User: Two sequences to start from.
Target, a DUF4102 domain-containing protein from Oxalobacteraceae: MPKLAMPLTEEQIGALVPRERRYRVGDGHGLYLLVEPTGKKRWRMSFHLRGRESTVAFGDYPDMSLADARQQCINANRLISDGIDPVEWKRQQRRQAQAATPTTRKFHLSMNAQGGLVIENRSHHMALTAQQVAALRAFLIATGDETQGE
Starting binder, a 91-residue minibinder: DSEKEEKKKKFKKLARKFFRSFLRYLLKKSSDPDFDPKEDKKLLKNMKKYYEEVKKIKDDHSDKDDELIEIMDKFMKFLEDEIDDDDDDDD

Structure prediction before any mutation:
């Protein structure tokens, strides 16, 4: 029997509000929904393998529905029954997907023509404007003489 | 007011810790592009902690403080897959 009290419903998920601290609401079989203070709702699963308790992440509600999360939980439990760590399996699938993409760029820093900073990896890229770079630089200089004591 | 001054000092301390943690992340990634941030999960957890504490301080703050918060928002967005996809939460 699962350790959690009762399964979630879509109505219950819609009623979950953010709190000052993150909290979990269980669905059964180790699956739970983690509610962040920001209001973000994330599917995770607790599991035991080789005498060790671990957690695997599946995705974010509502992009991943309750039904999809339950299917991911079933799939992960199947891997666990075969002695396969679903965290390691998920990482391997991400590496295989990244290797199939014809790019060698894993991490890249550059300055654009306007003096802004561009940071890239396989999944994301971001840019700071020249003004933002200047603001960060000024802040770090102004506070730099107090940092090493921490 | 002394309450405003105390909040400004707390903001500066947390923001400094956040940006120094991100710089350490950048240095590790620059030194080893295959570096797995999961091997330094404490670094990413600390960044998330500082960011969340800074968001709680948000009260009457300067345009400079707002701009620093925007930069923090961008860094957190950039790192979201590495922070949120990890199996080690605050449990």
């Amino acid at each position: 029997m699962p350790k959690l009290a009762m399964p979630l419903t879509e109505e219950q998920i819609g009623a979950l509000v953010p709190r000052e601290r993150r909290y979990r609401v269980g669905d059964g079989h180790g699956l739970y929904l983690l509610v962040e203070p920001t209001g973000k709702k994330r599917w995770r699963m607790s599991f035991h393998l080789r005498g060790r308790e671990s957690t695997v992440a599946f995705g974010d509600y509502p992009d991943m529905s309750l039904a999809d999360a339950r299917q991911q939980c079933i799939n992960a439990n199947r891997l666990i029954s075969d002695g396969i760590d679903p965290v390691e399996w998920k990482r391997q699938q991400r590496r295989q997907a990244q290797a199939a993409t014809p790019t060698t760029r894993k991490f890249h820093l550059s300055m654009n023509a306007q003096g802004g900073l561009v940071i890239e990896n396989r999944s994301h890229h971001m840019a700071l404007t020249a003004q933002q770079v200047a603001a960060l630089r000024a802040f770090l200089i102004a506070t730099g003489d107090e940092t090493q004591g921490e | 007011d002394s309450e405003k001054e105390e909040k400004k000092k707390k903001f500066k301390k947390l923001a400094r810790k956040f940006f120094r943690s991100f710089l350490r992340y950048l240095l590790k990634k620059s030194s080893d592009p295959d570096f797995d941030p999961k091997e330094d999960k404490k670094l990413l957890k600390n960044m998330k902690k500082y960011y969340e504490e800074v968001k709680k301080i948000k009260d009457d703050h300067s345009d400079k403080d707002d701009e620093l918060i925007e930069i923090m928002d961008k860094f957190m967005k950039f790192l979201e897959d590495e922070i949120d996809d990890d199996d080690d939460d605050d449990d």
Where does the binder sit, and what does the site look like?

Reply: Helices 1 and 3 of the binder cover most of the site. The target offers a greasy patch there, including Phe107, Ile119, Met126, Leu128, Leu136 and Phe139. Around it lie many positive residues, among them Arg22, Arg42, Arg44, Lys90, Arg94, Arg105 and Lys106. The binder's acidic C-terminal end lies near several of these. All structures and outcomes discussed here are computed, not measured, so whether any design really binds is unknown.

User: The first mutant has four swaps: Lys29→Met on helix 1, and Lys64→Met, Phe78→Leu and Glu82→Val on helix 3. Does this set make the predicted association less stable?

Reply: No, the association is predicted to become more stable, so all four swaps carry forward. Binder Met29 keeps Lys29's contact with target Phe107. Met64 gains Ala135 and Phe139, where Lys64 had no steady partner, and Val82 gains Phe107 and His124, where Glu82 had none. Leu78 touches fewer residues than Phe78 but still reaches Met126. The likely reason is that greasy side chains suit this greasy surface better than charged ones, though the swaps aren't separated.

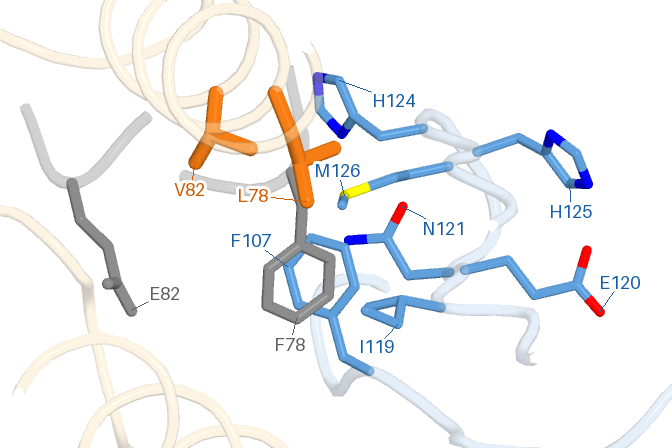
Phe78→Leu and Glu82→Val, with the old side chains in gray, the new ones in orange and target residues, including Phe107, His124 and Met126, in blue. Here and below, any dashes link polar atoms that lie close in one sampled model; the description keeps to bonds found in a majority of the models.

User: Next, Leu26→Met on helix 1 with Leu68→Lys on helix 3. Claim: this mutant is predicted to be a better binder than the working design. Agree or disagree?

Reply: Disagree; it is predicted to bind far worse. Leu68 rests against the target's Ala135, Leu136 and Phe139, and Lys68 keeps only Phe139. Met26 still touches Ile119 and adds Leu109 and Leu117. A charged lysine in a greasy pocket is a plausible cause, but the two swaps came together.

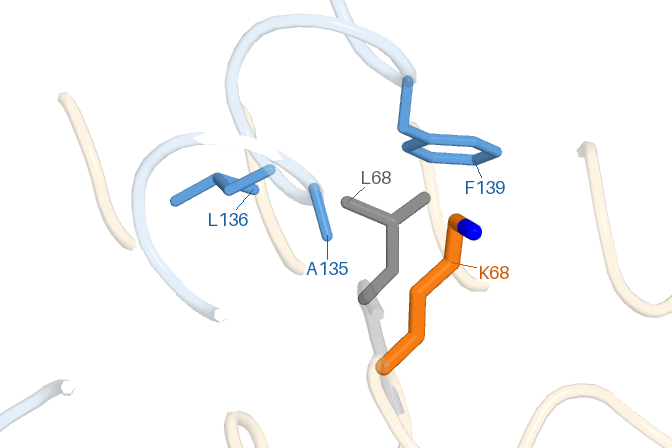
Leu68→Lys, drawn with target residues Ala135, Leu136 and Phe139.

User: This mutant combines Arg16→Ser on helix 1 with Glu67→Ser, Lys74→Tyr and Asp81→Arg on helix 3. Is it predicted to bind the target more tightly than the working design?

Reply: No; predicted binding is weaker. Ser16 keeps the target's Phe139 but loses Thr143. Ser67 gives up Glu67's hydrogen bonds to Gln131 and Gln132. Tyr74 still bonds to the backbone of Ala127 and touches Met126, but loses Lys74's hydrogen bond to Gln132. Position 81 only grazes His124 either way. Lost polar pairing with the two glutamines may explain part of the drop.

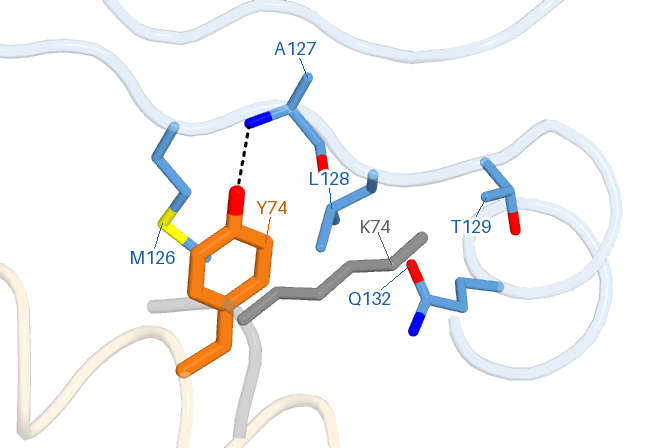
Lys74→Tyr, near target residues Met126, Ala127 and Gln132.

User: Now Met64→Phe on helix 3 and Asp87→Glu in the C-terminal tail. Should this mutant be considered a predicted downgrade from the working design?

Reply: No, it is predicted to be essentially a lateral move, and the working design stays as it was. Phe64 keeps Met64's contacts with the target's Ala135 and Phe139 and adds Ala138. Glu87 loses Asp87's salt bridges with Lys90 and Arg94. A gain at one site may offset a loss at the other, but the pair can't show that.

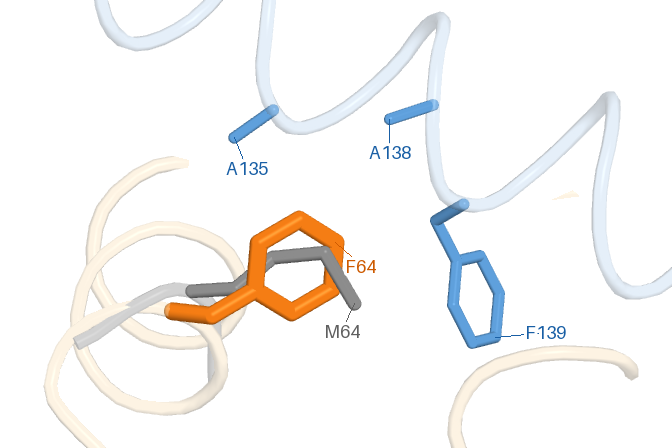
Met64→Phe, with the old binder laid onto the new pose and target residues Ala135, Ala138 and Phe139 drawn.

User: Take Arg16→Trp on helix 1 and Pro33→Tyr in the loop after it. Is it true that they would leave predicted binding unaffected?

Reply: No, binding is predicted to rise, and both swaps join the working design. Arg16 touched the target's Phe139 and Thr143; Trp16 holds both and adds Leu140 and Gly144. Tyr33 settles against Thr103 and Lys106, which Pro33 only grazed. A broad aromatic ring probably covers more of the surface around Phe139, though the shares of the two swaps are unknown.

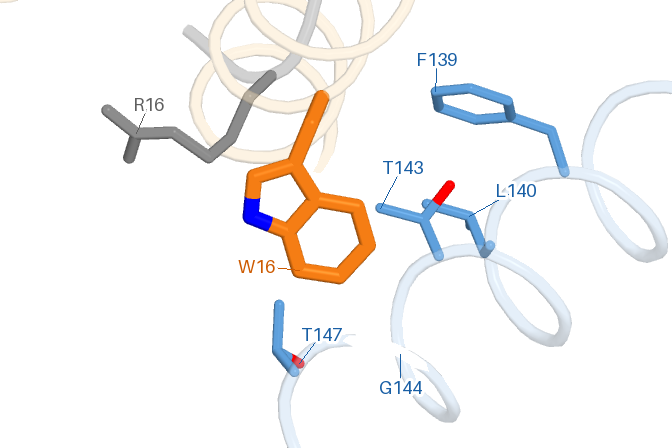
Arg16→Trp, facing target residues Phe139, Leu140, Thr143 and Gly144.

User: Ser30→Asn at the end of helix 1, plus Ile71→Val on helix 3. Does the mutant leave predicted binding intact?

Reply: No, it is predicted to impair binding. Ser30 has a backbone hydrogen bond to the target's Lys106. Asn30 instead touches Lys106 and Phe107, and its side chain bonds to the backbone of Phe107. Val71 keeps Ile71's partners, Leu128 and Gln132. Valine's smaller size may fill that spot less well, but the contacts alone don't explain the result.

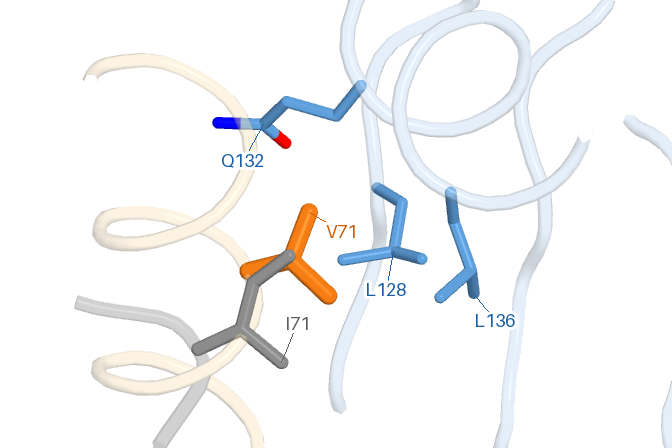
Ile71→Val, beside target residues Leu128, Gln132 and Leu136.

User: Ala15→Pro in helix 1 and Asp84→Gln on helix 3. Do they make the predicted association less stable?

Reply: Yes, the association is predicted to become much less stable. Ala15 touches the target's Phe139, and Pro15 touches nothing steadily. Gln84 loses Asp84's salt bridge with Arg22. Proline fits poorly inside a helix, which may be why several neighbors on helix 1 also lose contacts, but the lost charge could matter too.

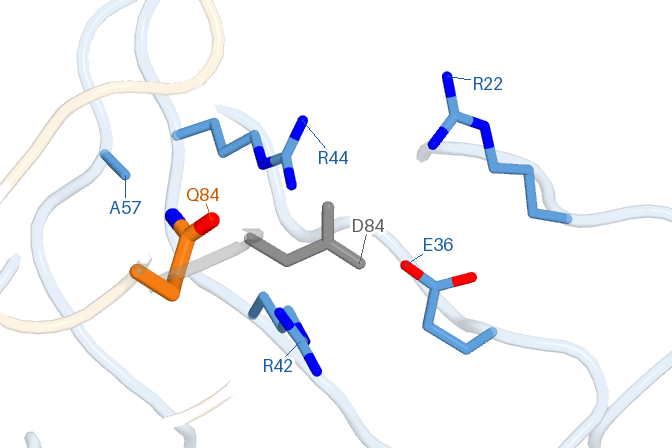
Asp84→Gln, among target residues Arg22, Glu36, Arg42 and Arg44.

User: Glu70→Met and Ile71→Val, both on helix 3. Claim: this mutant is predicted to be a better binder than the working design. Agree or disagree?

Reply: Disagree; it is predicted to bind worse. Glu70 has a hydrogen bond to the target's Gln132, which Met70 merely grazes. Val71 again keeps Leu128 and Gln132. Methionine can't replace the lost hydrogen bond, a likely contributor, though valine at 71 has now been part of two weaker mutants.

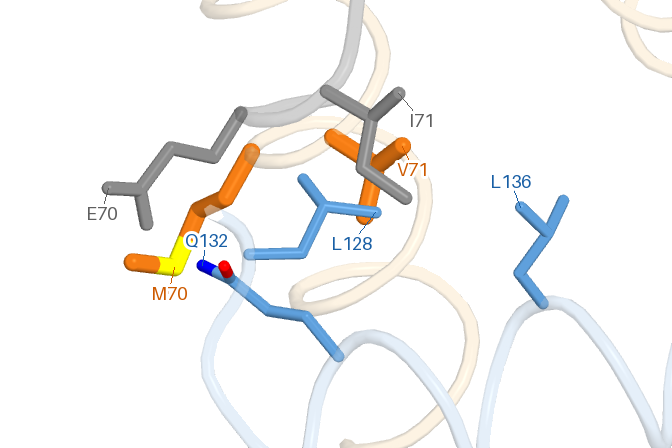
Glu70→Met and Ile71→Val, with target residues Leu128, Gln132 and Leu136.

User: Four swaps: Lys12→Ala and Met29→Val on helix 1, Leu68→Phe on helix 3, and Asp89→Gln in the tail. Is this mutant predicted to bind more tightly than the working design?

Reply: No; predicted binding is far weaker. Ala12 still touches the target's Phe139 but loses Lys12's salt bridge with Glu146. Val29 keeps Phe107 but not the backbone hydrogen bond Met29 makes there. Phe68 loses Leu136, and Gln89 loses the salt bridge with Arg44. With so many losses at once, no single swap can be blamed.

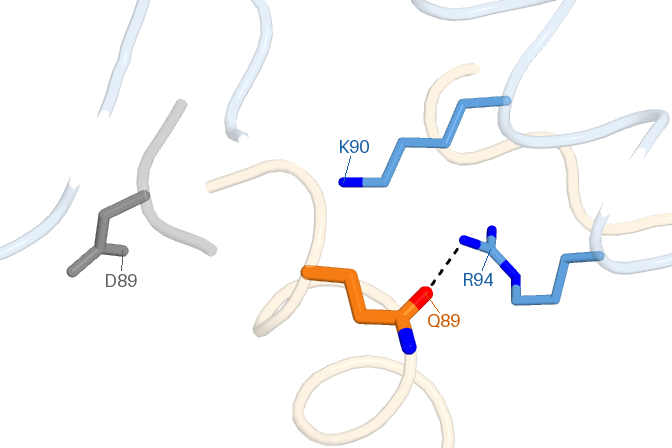
Asp89→Gln, with the old binder laid onto the new pose and target residues Lys90 and Arg94 drawn.

User: Tyr33→Glu in the loop after helix 1, and Asp89→Glu in the tail. Should this be considered a predicted downgrade?

Reply: No, essentially a lateral move by prediction. Glu33 only grazes the target's Arg105 and Lys106, where Tyr33 rests on Thr103 and Lys106. Glu89 loses Asp89's salt bridge with Arg44. Neither contact therefore looks essential on its own. A negative charge near Arg105 and Lys106 may make up for the lost ring.

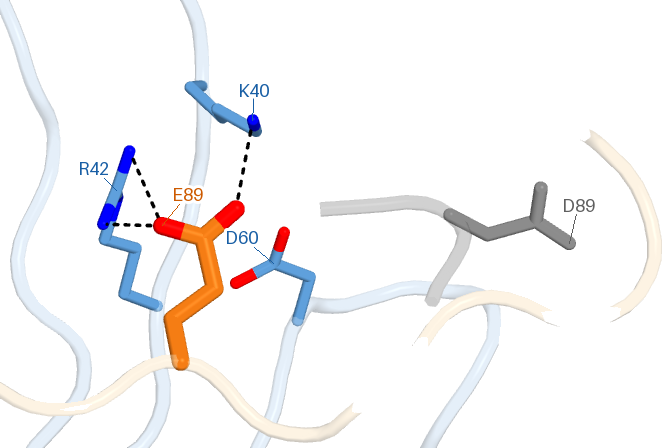
Asp89→Glu, with the old binder laid onto the new pose and target residues Lys40, Arg42 and Asp60 drawn.

User: Lys74→His and Leu78→Met, one turn apart on helix 3. Is it true that they would leave predicted binding unaffected?

Reply: No, binding is predicted to drop a long way. Lys74 touches the target's Met126 and hydrogen-bonds to Gln132 and the backbone of Ala127; Leu78 touches His124 and Met126. The model doesn't settle on a reliable placement for the mutant, so its new contacts can't be read. Histidine's shorter reach may cost those hydrogen bonds, but that remains a guess.

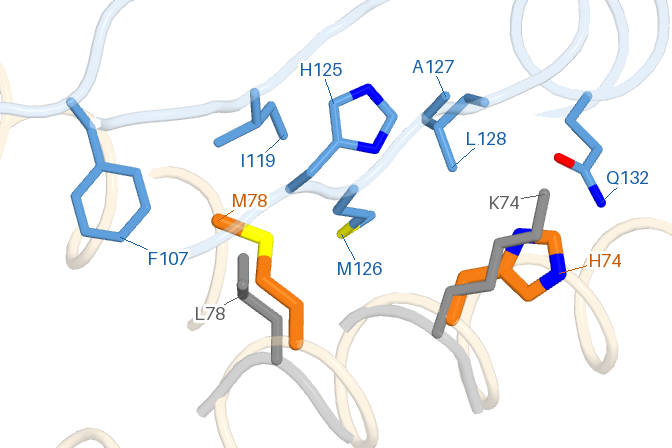
Lys74→His and Leu78→Met, laid onto the earlier design's pose near target residues Met126, Ala127 and Gln132.

User: Glu67→Tyr, Leu68→Val and Asp85→His on helix 3, with Asp87→Gln in the tail. Does this leave predicted binding intact?

Reply: No, it is predicted to impair binding badly. Tyr67 only grazes the target's Gln131, where Glu67 rested on Gln132. Val68 keeps Phe139 but loses Ala135 and Leu136. His85 barely meets His124, and Gln87 loses Asp87's salt bridge with Arg44. Valine is smaller than leucine, which may leave the pocket underfilled, but the other losses are entangled with it.

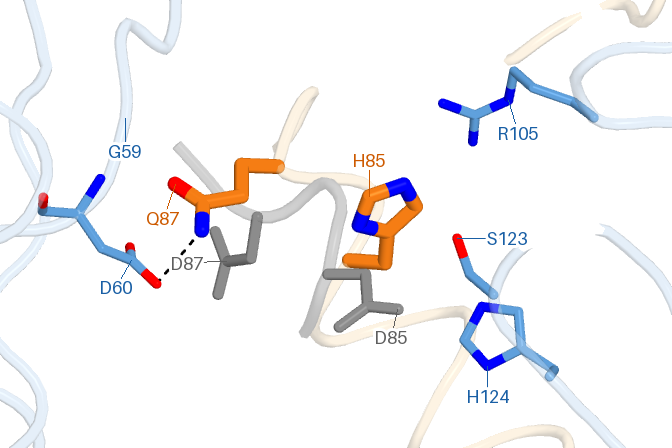
Asp85→His and Asp87→Gln, with the old binder laid onto the new pose and target residues including Ser123 and His124.

User: Leu68→Ala and Asp81→Glu on helix 3, with Asp88→Glu and Asp89→Glu in the tail. Do they make the predicted association less stable?

Reply: Yes, much less stable by prediction. Ala68 loses every steady contact Leu68 made with the target's Ala135, Leu136 and Phe139. Glu89 loses the Arg44 salt bridge, yet that same swap was part of a neutral mutant earlier. Positions 81 and 88 make only glancing contacts. Alanine's small size is the likeliest culprit, though not an isolated one.

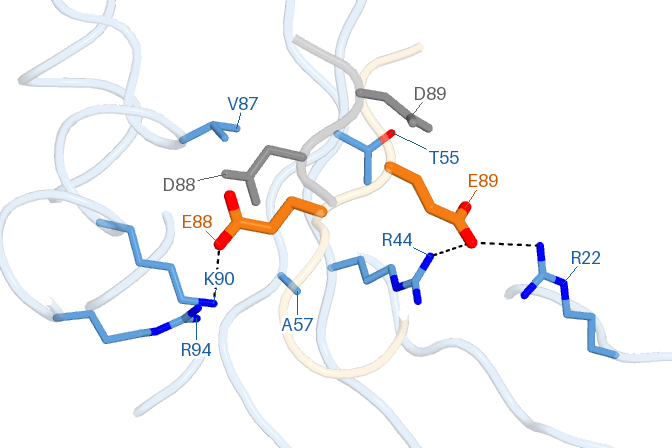
Asp88→Glu and Asp89→Glu, near target residues Arg44, Thr55 and Arg94.

User: Trp16→Arg and Ser30→Asn on helix 1, Asp34→Lys in the loop, and Asp84→Glu on helix 3. Claim: this mutant is predicted to be a better binder than the working design. Agree or disagree?

Reply: Disagree; it is predicted to bind worse. Arg16 keeps the target's Phe139 and Thr143 and bonds to the backbone of Thr143, but loses Leu140 and Gly144. Asn30 lacks Ser30's backbone bond to Lys106. Lys34 gives up Asp34's salt bridges with Arg94 and Arg105, and Glu84 the one with Arg22. A positive charge facing arginines probably hurts, alongside the other losses.

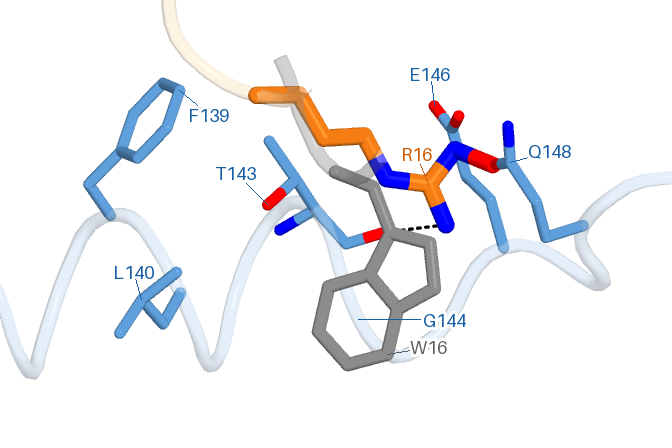
Trp16→Arg, with target residues Phe139, Leu140, Thr143 and Gly144.

User: Asp81→Met and Asp85→Val, both on helix 3. Is this mutant predicted to bind more tightly than the working design?

Reply: No; predicted binding is weaker. Met81 gains a real contact with the target's His124, which Asp81 only grazed. Val85 loses Asp85's contact with that same histidine and just brushes Arg94. Removing negative charge near a positive surface may outweigh the gain, but the binder also shifts, and Leu68 loses Ala135 and Leu136.

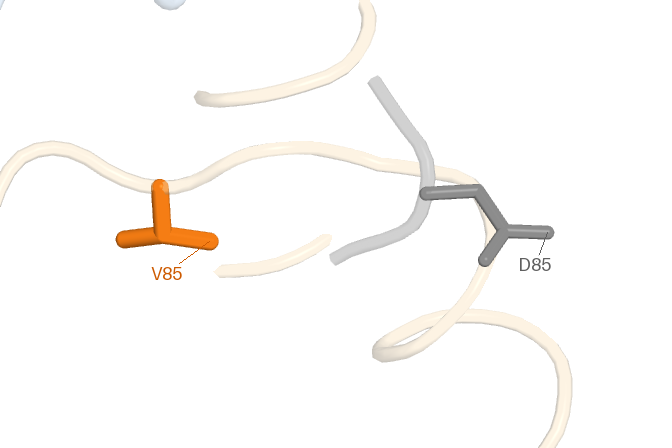
Asp85→Val, with the old binder laid onto the new pose and no target residue close enough to be drawn.

User: Asp32→Asn and Tyr33→Trp in the loop, Leu78→Ile and Glu80→His on helix 3. Should this be considered a predicted downgrade?

Reply: Yes, a large downgrade by prediction. Trp33 loses Tyr33's contacts with the target's Thr103 and Lys106. Ile78 keeps Met126 but trades His124 for Phe107. Position 32 grazes Lys106 before and after, and position 80 touches nothing steadily. Isoleucine's different shape may suit the spot less well, but the contacts don't single out a cause.

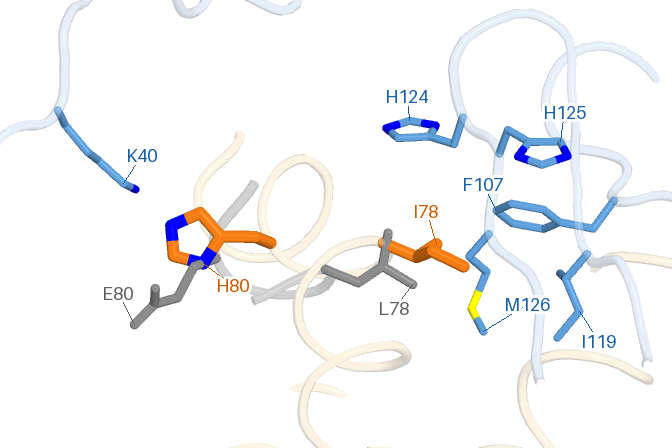
Leu78→Ile and Glu80→His, around target residues Phe107, His124 and Met126.

User: Lys12→Ala on helix 1, Asp81→Leu on helix 3, and Asp87→Leu and Asp88→Lys in the tail. Is it true that they would leave predicted binding unaffected?

Reply: No, binding is predicted to drop. Ala12 only grazes the target's Phe139 and loses the salt bridge with Glu146. Leu87 loses the one with Arg44. Leu81 still merely grazes His124, and position 88 has no steady contact either way. Fewer charge pairs may weaken the fit, although Asp87→Glu lost its pairs earlier in a neutral mutant.

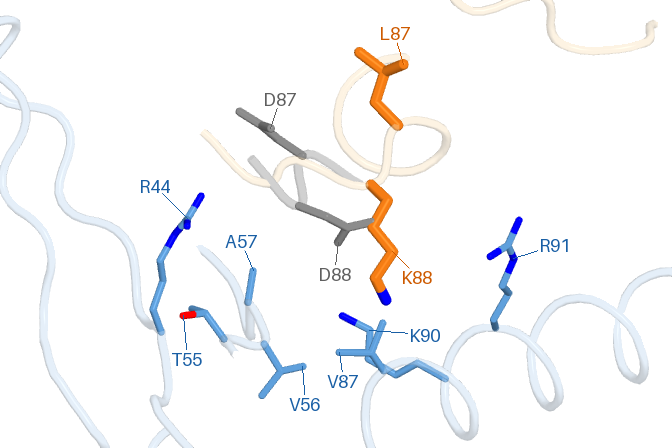
Asp87→Leu and Asp88→Lys, near target residues Arg44, Lys90 and Arg91.

User: Ala15→Trp and Trp16→Asp on helix 1, Tyr33→Asn in the loop, and Asp85→His on helix 3. Does this mutant leave predicted binding intact?

Reply: No, binding is predicted to be badly impaired. Trp15 touches only the target's Phe139, as Ala15 did. Asp16 keeps Phe139 and Thr143 but loses Leu140 and Gly144. Asn33 and His85 lose their steady contacts altogether. A small charged residue probably can't replace the broad ring at 16, though the bulk added at 15 may also hurt.

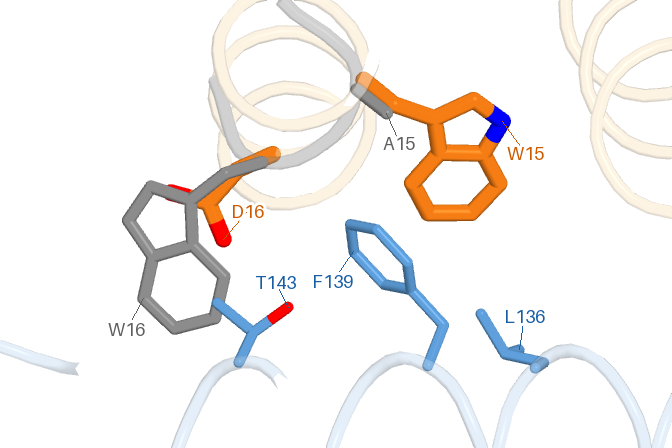
Ala15→Trp and Trp16→Asp, with the old binder laid onto the new pose and target residues Leu136, Phe139 and Thr143 drawn.

User: Which design comes out on top?

Reply: The working design with Arg16→Trp, Lys29→Met, Pro33→Tyr, Lys64→Met, Phe78→Leu and Glu82→Val. It is predicted to bind far better than the starting binder.
Final design: DSEKEEKKKKFKKLAWKFFRSFLRYLLKMSSDYDFDPKEDKKLLKNMKKYYEEVKKIKDDHSDMDDELIEIMDKFMKLLEDVIDDDDDDDD

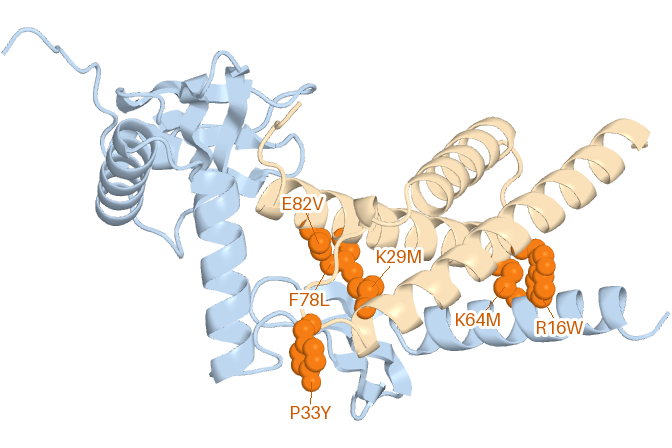
The whole final complex, with the target in pale blue, the binder in pale orange and the changed side chains as orange spheres.

User: So what does this target want from a binder?

Reply: The predictions favor a greasy core on helices 1 and 3, with negative charge around it. Position 68 gives the most consistent lesson: leucine reaches Ala135, Leu136 and Phe139 on the target, and every mutant with lysine, phenylalanine, valine or alanine there fares far worse, always alongside other swaps. Position 16 favors tryptophan over arginine, serine or aspartate, again in mixed sets. Leucine at 78 and isoleucine at 71 look worth keeping, as does a small, helix-friendly alanine at 15. Met64 can become phenylalanine without a predicted net loss.

Polar partners matter too. Lys74, Glu67 and Glu70 can all pair with the target's Gln132, and mutants that replace them do worse. Acids at 34, 84 and 85 suit the positive rim, so avoid adding positive charge or removing negative charge there. The tail is more forgiving: Asp87→Glu and Asp89→Glu each appear in a neutral mutant. Tyr33 is useful but not strictly needed, since glutamate there is also tolerated. Because most swaps were tried in groups, treat these as leanings for each position, not proven rules.